# A nanobody against a WbuC-family cupin

An arginine, the first of three in a row, sits on a loop at this binding site, offering a positive charge and a long stem to pack against. It belongs to the target, a WbuC-family cupin fold metalloprotein from the Parcubacteria group. All structures here were predicted, and every statement about binding was inferred from them without measurement.

Target sequence: MPFTVIDDKLMNDVTAAAQNSSRRRSLYNFHTGNEDKVHRMLNVIEPDSYIQPHKHEDPDKVEVFIPLRGKLLMVIFADDGRIAEHIVIKAGETSPWGVEVPPKTWHMTLALEPDTAVYEVVEGPWDPTTHKKYPTWAPPEDDKEAAKAFIAKIRQELMLY

Starting nanobody: QVQLVETGGGLVQAGGSLRLSCAASGSIFRRLSMGWFRQAPGKEREFVATISKDGKNTYYADSVKGRFTISRDNGKNMVYLQMHSLKPEDTAIYYCAANFQLLATRPLDYEYWGQGTQVTVSS

Backbone model:
């Protein structure tokens, strides 16, 4: 079959992995090498999953987020950690349908419904030492208590449950 | 989902060789990237090697590069870690792990874990 199909089986397999994951998400890569020029991913995210705020700078990368299921919050932060912009995207309803995040932009992705599934595209190549830059005003992923508090703060500031 | 069982650990003298095997049960093996991690007593679990789902891309920790080879046999649902030129500092429990993410190196990127197999390298 010449197509790689995003079907129910793939969606269900990645969803089960996300539900069982310690970080409460699972990211399926369609590409097979970090050197690939275009990275395409299916990311299934639970509402308690903390994806640390970050930006793509040096190298600069554009990133695309298209929800396929559930409800996605995208947040853009100012350099000091103040929320500058946000958008909520409910998959399969009406506009808006997705977003593109330009390089050098502090952003955060948060699921607002269980089993939220997002089709993501980002420029390659991927290098773990340069791919993401992290701010000082957001906790690291491995600080579970601070991460929960940060998510709660964002939800409260934006009046989202 | 998938269960992972490691075998092939044991006692080996420094300079020796050992091959670890990881048997995967479950229908999703061909969708998974696989990895090997290790944990010495009192230390954090550290990355050793990873291999993409199609077997064509691999990545190794600097400390094992050139000495260890990860491979997979998708027909048999098996992953292997061939270890050569073993050193006392390679002594650890070795874990097979799996995720959908390509070539991930952090333990928290991995959703499925085996129970581990002990490798002891004597001087």
């Amino acid at each position: 079959m010449p197509f790689t199909v995003i079907d129910d089986k793939l969606m269900n397999d990645v969803t089960a992995a996300a539900q069982n994951s310690s970080r409460r998400r699972s990211l399926y890569n369609f590409h097979t090498g970090n050197e690939d020029k275009v990275h395409r991913m299916l990311n299934v995210i639970e509402p308690d999953s903390y994806i640390q705020p970050h930006k793509h700078e040096d190298p600069d990368k554009v990133e695309v987020f298209i929800p396929l299921r559930g409800k996605l919050l995208m947040v853009i932060f100012a350099d000091d950690g103040r929320i500058a912009e946000h958008i909520v995207i409910k998959a399969g309803e009406t506009s808006p349908w997705g977003v593109e995040v330009p390089p050098k932009t502090w952003h955060m992705t948060l699921a607002l419904e269980p089993d939220t599934a997002v089709y993501e595209v980002v420029e390659g190549p991927w290098d773990p030492t340069t791919h993401k830059k992290y701010p000082t005003w957001a906790p690291p992923e491995d600080d579970k208590e601070a991460a929960k508090a940060f998510i709660a703060k964002i939800r409260q500031e934006l009046m989202l449950y | 989902q998938v269960q992972l069982v490691e075998t092939g650990g044991g006692l080996v003298q420094a300079g020796g060789s050992l091959r670890l095997s990881c048997a995967a049960s479950g229908s999703i093996f061909r969708r998974l990237s696989m990895g090997w991690f290790r944990q010495a007593p009192g230390k954090e679990r550290e990355f050793v090697a990873t291999i993409s789902k199609d077997g064509k891309n691999t990545y190794y920790a600097d400390s094992v590069k050139g000495r260890f080879t990860i491979s997979r046999d998708n027909g048999k649902n098996m992953v292997y870690l061939q270890m050569h030129s073993l050193k006392p500092e390679d002594t650890a429990i070795y874990y097979c792990a799996a995720n959908f993410q390509l070539l991930a190196t952090r333990p928290l990127d991995y959703e499925y874990w085996g129970q581990g197999t002990q490798v002891t390298v004597s001087s």

Numbering runs sequentially along each chain, not by an antibody scheme. The site comprised that arginine, Arg23, a helix spanning Lys9 to Ala17, a strand from Arg25 to Asn29, and the loop around Thr32. The binder's CDR1 faced the helix, CDR2 met Thr32, and CDR3 stretched across the site. Each candidate was built from, and compared with, the best design so far, called the working design.

## The helix and the arginine loop

The first candidate combined Arg31Leu in CDR1 with Leu108Gly in CDR3, and the modelled interaction got weaker. Binder Arg31 had rested on target Leu10 and Tyr28, and binder Leu108 on target Arg23 and Glu141. No reliable pose emerged, so the new contacts were unknown. Losing a charge at one end of the interface and a whole side chain at the other could each have mattered.

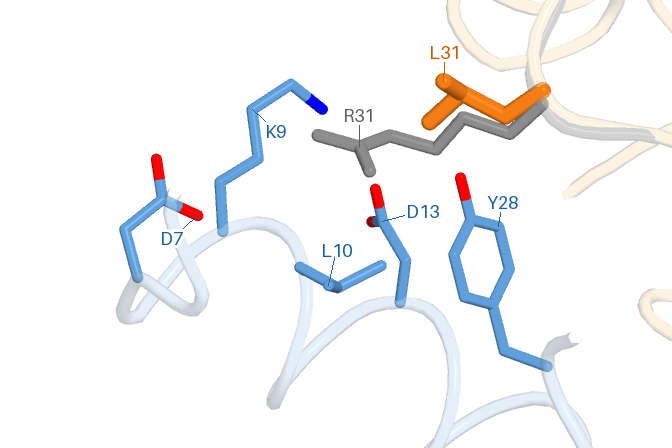
Arg31Leu laid onto the earlier design's pose near target Leu10, Asp13 and Tyr28, with the old side chain gray, the new one orange and target residues blue. Throughout, dashed lines are the polar contacts of just the one model drawn; some don't hold up in repeat predictions, and the text doesn't count them.

Glu111Ser with Tyr112Phe also weakened the modelled interaction. Both original residues had lain against target Ala17, and Glu111 had hydrogen-bonded to target Ser26. Serine may have been too short to do the same, but the placement was too uncertain to tell. The starting sequence remained the working design.

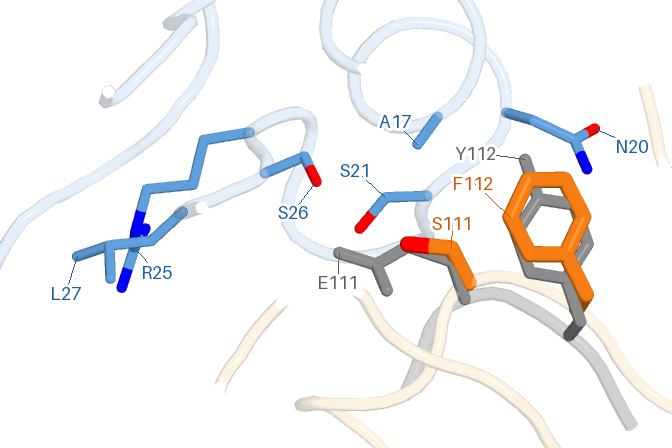
Glu111Ser and Tyr112Phe near target Ala17, Ser21 and Ser26.

## CDR3 along the strand

With Gln101Glu and Leu102Val, the modelled interaction became much stronger. Binder Gln101 had hydrogen-bonded to target Arg23; glutamate, similar in shape but negative, made a salt bridge instead. It still lay against target Leu27, although the backbone hydrogen bond there was gone. Val102 kept leucine's packing on target Asn29, His31, Thr32 and Gly33 and added a backbone hydrogen bond to Asn29. Charge pairing and valine's preference for an extended backbone were both plausible causes. The pair entered the working design together.

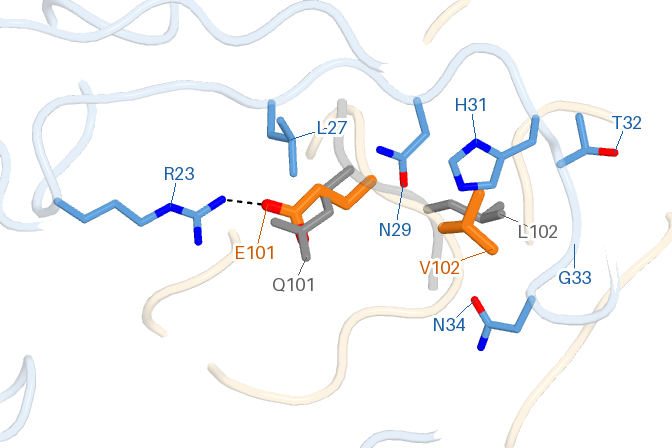
Gln101Glu and Leu102Val with target Arg23, Leu27, Asn29 and Thr32.

Ser52Ala and Asp109Tyr left the modelled interaction essentially unchanged. Binder position 52 only grazed target Thr32 with either side chain. Tyr109 traded aspartate's salt bridge for packing on target Arg23. Elsewhere, binder Lys53 lost its hydrogen bond to target Tyr28, and binder Arg106 lost both its salt bridge to target Glu141 and its unfavorable closeness to Arg23. These shifts may have cancelled out, and neither substitution was kept.

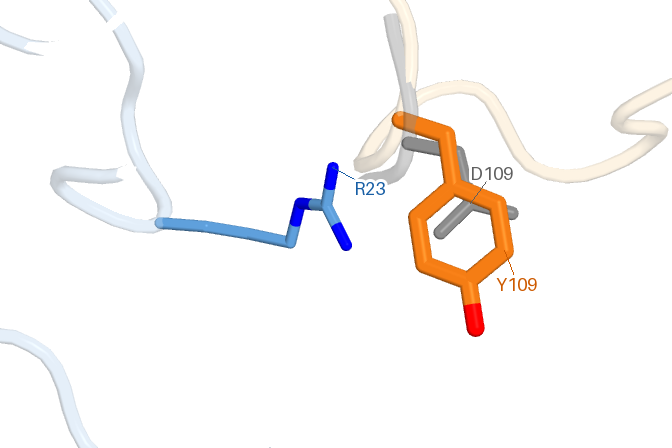
Asp109Tyr beside target Arg23.

## The Thr32 loop and the central contacts

The modelled interaction was far weaker after Asn57Arg and Tyr112Ser. Binder Asn57 had hydrogen-bonded to the backbone of target Thr32, and Tyr112 had covered target Ala17. One substitution replaced a short amide with a long cation and the other removed a ring, but without a trustworthy pose the damage could not be located.

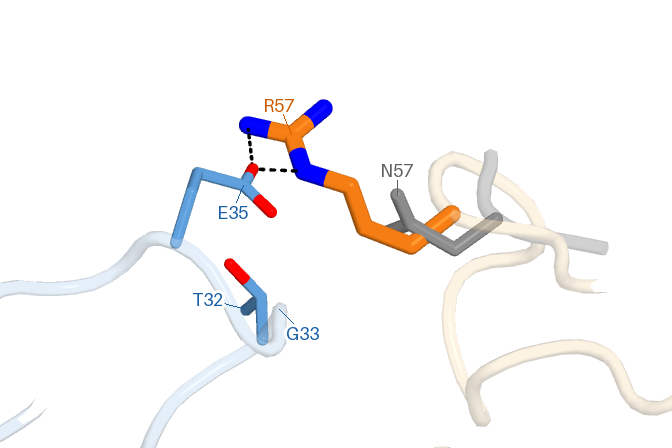
Asn57Arg near target Thr32, Gly33 and Glu35.

Phe100Tyr together with Val102Asn gave a weaker modelled interaction. Binder Phe100 had nestled among target Asp13, Val14, Ala17 and Tyr28, with its backbone bonded to that of Asn29. Tyrosine retained only Ala17 and Tyr28. Asn102 gave up valine's backbone bond and merely brushed the loop. Binder Glu101 regained the backbone bond to target Leu27, but binder Ile28, Asp54 and Glu111 all lost contacts. Added polarity probably suited these close-packed positions poorly.

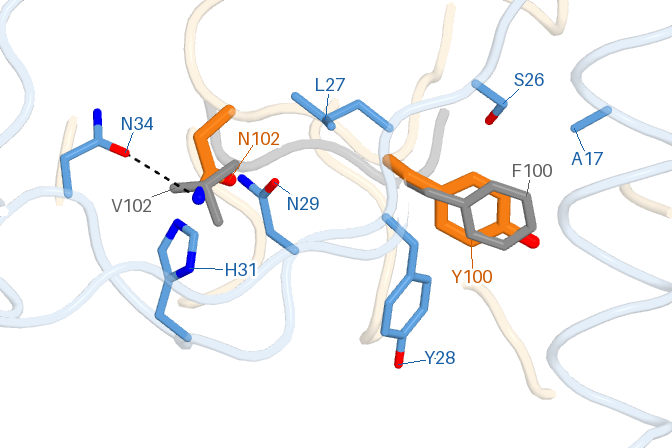
Phe100Tyr and Val102Asn with target Ala17, Tyr28, Asn29 and His31.

## The flanks of CDR3

Leu103Asn and Glu111His made no real difference to the modelled interaction. Asn103 settled against target Asn34, which leucine had only skimmed. His111 preserved the Ala17 contact and Ser26 hydrogen bond, while packing on target Ser26 in place of Ser21. Binder Arg31 gained a salt bridge to target Asp7, but binder Arg106 and Leu108 let go of target Glu141, and Tyr112 left Ala17. The working design stayed as it was.

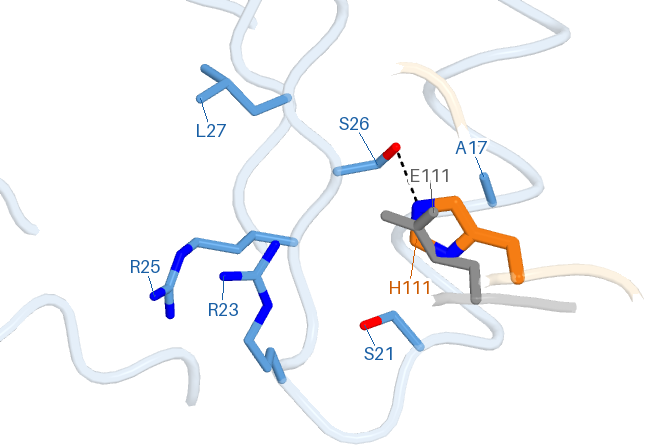
Glu111His among target Ala17, Ser21 and Ser26.

Asp109Thr, made alone, strengthened the modelled interaction. Threonine packed against target Arg23 where aspartate had formed a salt bridge. As the tyrosine candidate had hinted, that bridge seemed dispensable, perhaps because binder Glu101 already paired with the arginine. The contacts did not show why threonine fared better than tyrosine. Thr109 was carried forward.

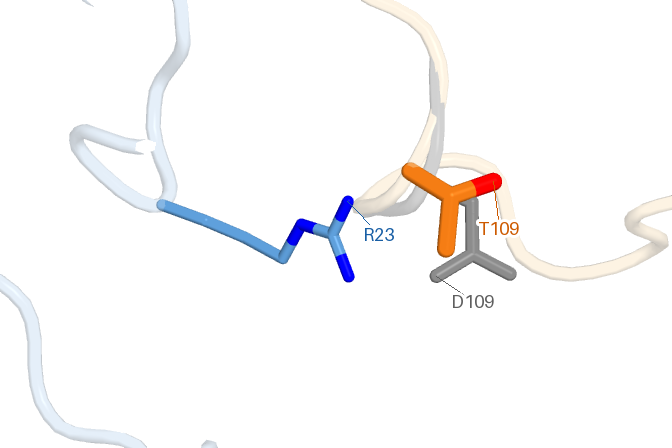
Asp109Thr beside target Arg23.

A sharp weakening of the modelled interaction followed Leu103Ser and Tyr112Ile. Position 103 stayed in marginal contact with target Asn34, whereas Ile112 found no consistent partner to replace tyrosine's contact with target Ala17. Binder Arg31 also lost a salt bridge to target Asp13. The tyrosine may have supported the CDR3 conformation, since losing its Ala17 contact had been tolerated earlier.

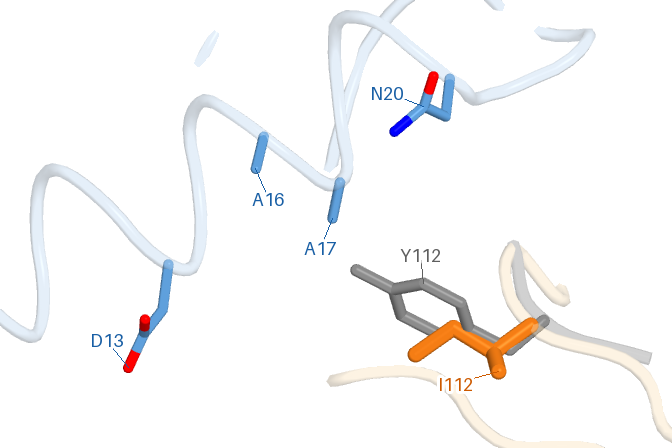
Tyr112Ile near target Asp13, Ala16 and Ala17.

## CDR1 and CDR2

The modelled interaction held steady with Asp54Asn. Both side chains packed on and hydrogen-bonded to target Thr32, suggesting that this neutral partner needed a small polar group and was indifferent to charge. Asp54 was retained.

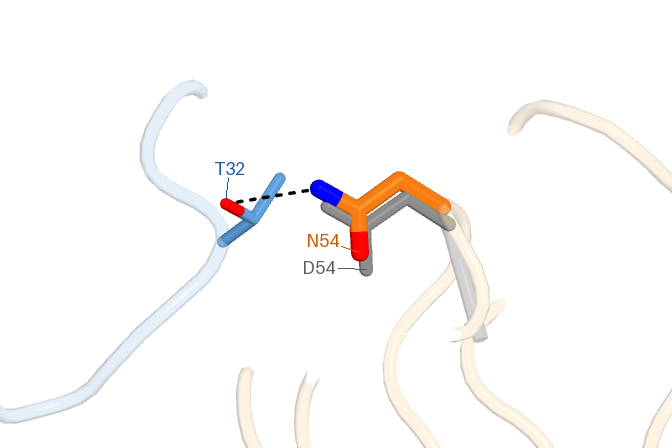
Asp54Asn beside target Thr32.

Pairing Arg31Leu with Lys53Arg made the modelled interaction weaker. Leu31 lay on target Tyr28, giving up arginine's packing on Leu10 and its salt bridge to Asp13. Arg53 kept lysine's contacts with target Thr32 and the Asn29 backbone, but exchanged the Tyr28 hydrogen bond for one to the Phe30 backbone. The missing salt bridge was a plausible cost, though it was not isolated.

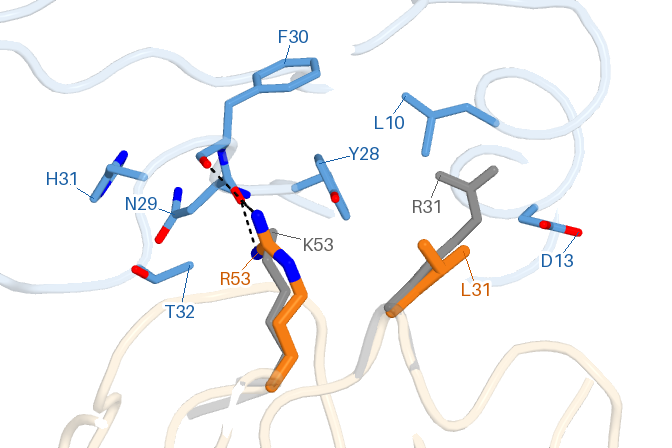
Arg31Leu and Lys53Arg with target Leu10, Asp13, Tyr28, Asn29 and Phe30.

For Asn57Ser with Phe100Tyr, the modelled interaction again weakened. The shorter Ser57 lost the hydrogen bond to the target Thr32 backbone and only skirted the loop. Tyr100 this time kept most of phenylalanine's contacts, losing just target Asp13, so the CDR2 change may have carried much of the cost.

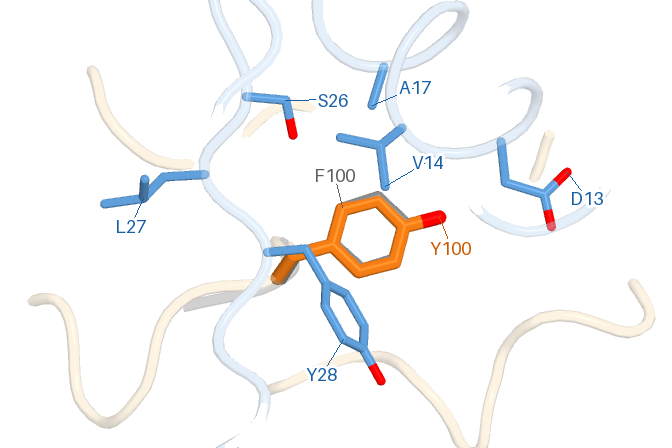
Phe100Tyr among target Asp13, Val14, Ala17 and Tyr28.

Ile28Tyr and Asn57Glu likewise produced a weaker modelled interaction. Binder Tyr28 leaned on target Asp13 as isoleucine had. Glu57, which cannot donate a hydrogen bond when charged, lost the bond to the target Thr32 backbone. Binder Lys53 stopped packing on Thr32 and Asp54 lost its hydrogen bond there, suggesting that Asn57 helped seat its neighbors.

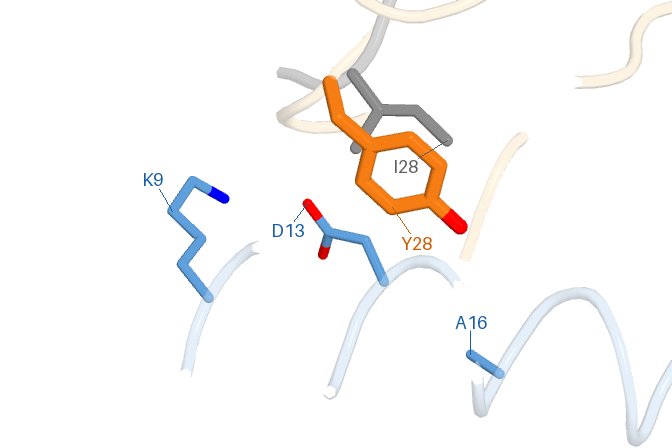
Ile28Tyr near target Lys9, Asp13 and Ala16.

Arg31Gln plus Leu103Asn weakened the modelled interaction. Neutral Gln31 made only glancing contact with the target helix and Tyr28, without arginine's Asp13 salt bridge or its packing on Leu10. Asn103 packed on target Asn34, as it had in an earlier candidate that broke even, making position 31 the likelier cause.

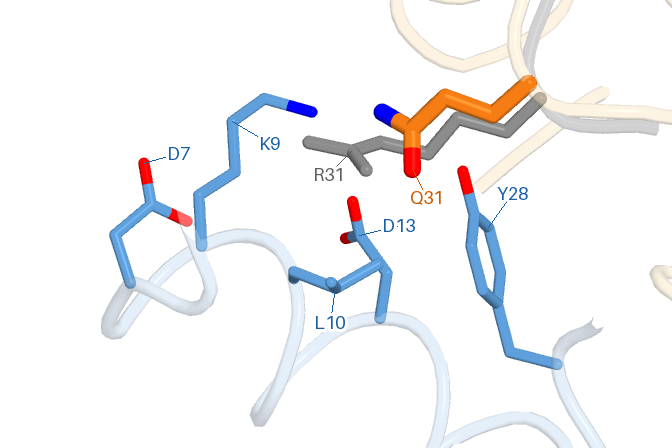
Arg31Gln near target Asp7, Leu10, Asp13 and Tyr28.

## Around Arg23 and Ser26

Leu108Ile with Glu111His yielded a stronger modelled interaction. Ile108 stayed on target Arg23 but left Glu141. His111 kept the Ala17 contact and Ser26 hydrogen bond and packed on Ser26, relinquishing glutamate's contacts with target Asn20 and Ser21. Binder Arg31 bridged to target Asp7, Ser52 closed on target Thr32, and Lys53 bonded to the target Phe30 backbone. Meanwhile, binder Arg106 lost its Glu141 bridge and Thr109 left Arg23. A slight reseating may have explained the gain, which could not be credited to either substitution alone. Both were kept.

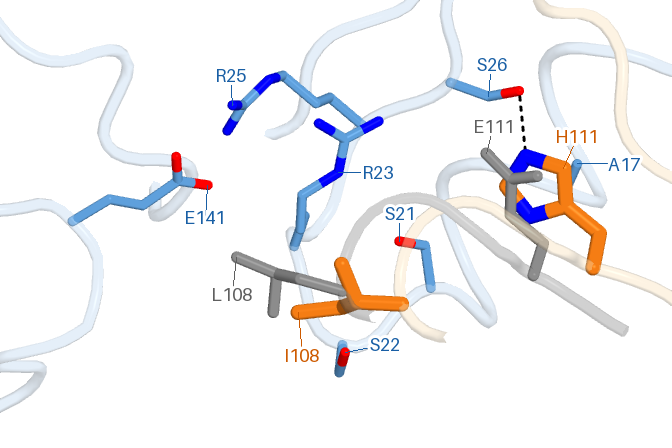
Leu108Ile and Glu111His with target Ala17, Arg23, Ser26 and Glu141.

## What the target wants

The best design carried Gln101Glu, Leu102Val, Leu108Ile, Asp109Thr and Glu111His. Its interface was confidently predicted, and its modelled interaction was far stronger than at the start.

Best design: QVQLVETGGGLVQAGGSLRLSCAASGSIFRRLSMGWFRQAPGKEREFVATISKDGKNTYYADSVKGRFTISRDNGKNMVYLQMHSLKPEDTAIYYCAANFEVLATRPITYHYWGQGTQVTVSS

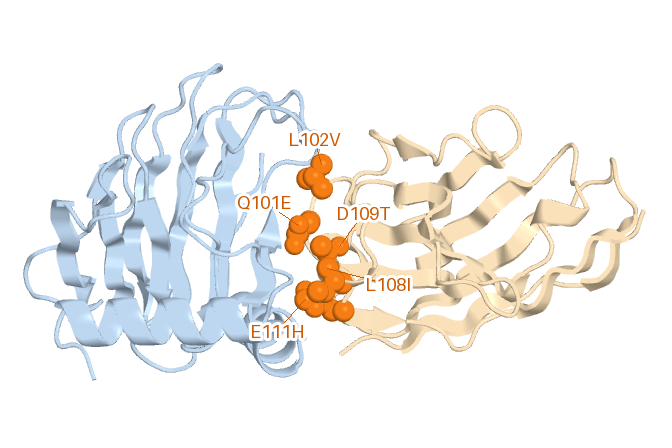
The whole final complex, with the target pale blue, the binder pale orange and the side chains that differ from the start as orange spheres.

The predictions favored a CDR3 core of Phe100 against target Val14, Ala17 and Tyr28, an acid at 101 facing target Arg23, and compact, nonpolar Val102 beside target Asn29. Around that core they favored aliphatic packing on Arg23 from 108, a small neutral residue at 109, and histidine at 111 bonding to target Ser26. Only the gain at 109 was isolated.

They also favored keeping binder Arg31 near the target's aspartates, and Lys53, Asn57 and either aspartate or asparagine at 54 around target Thr32. The changes to avoid were replacing binder Arg31, Asn57 or Tyr112 and adding polarity at 100 or 102. Each always came with a weaker modelled interaction, though always alongside a second substitution.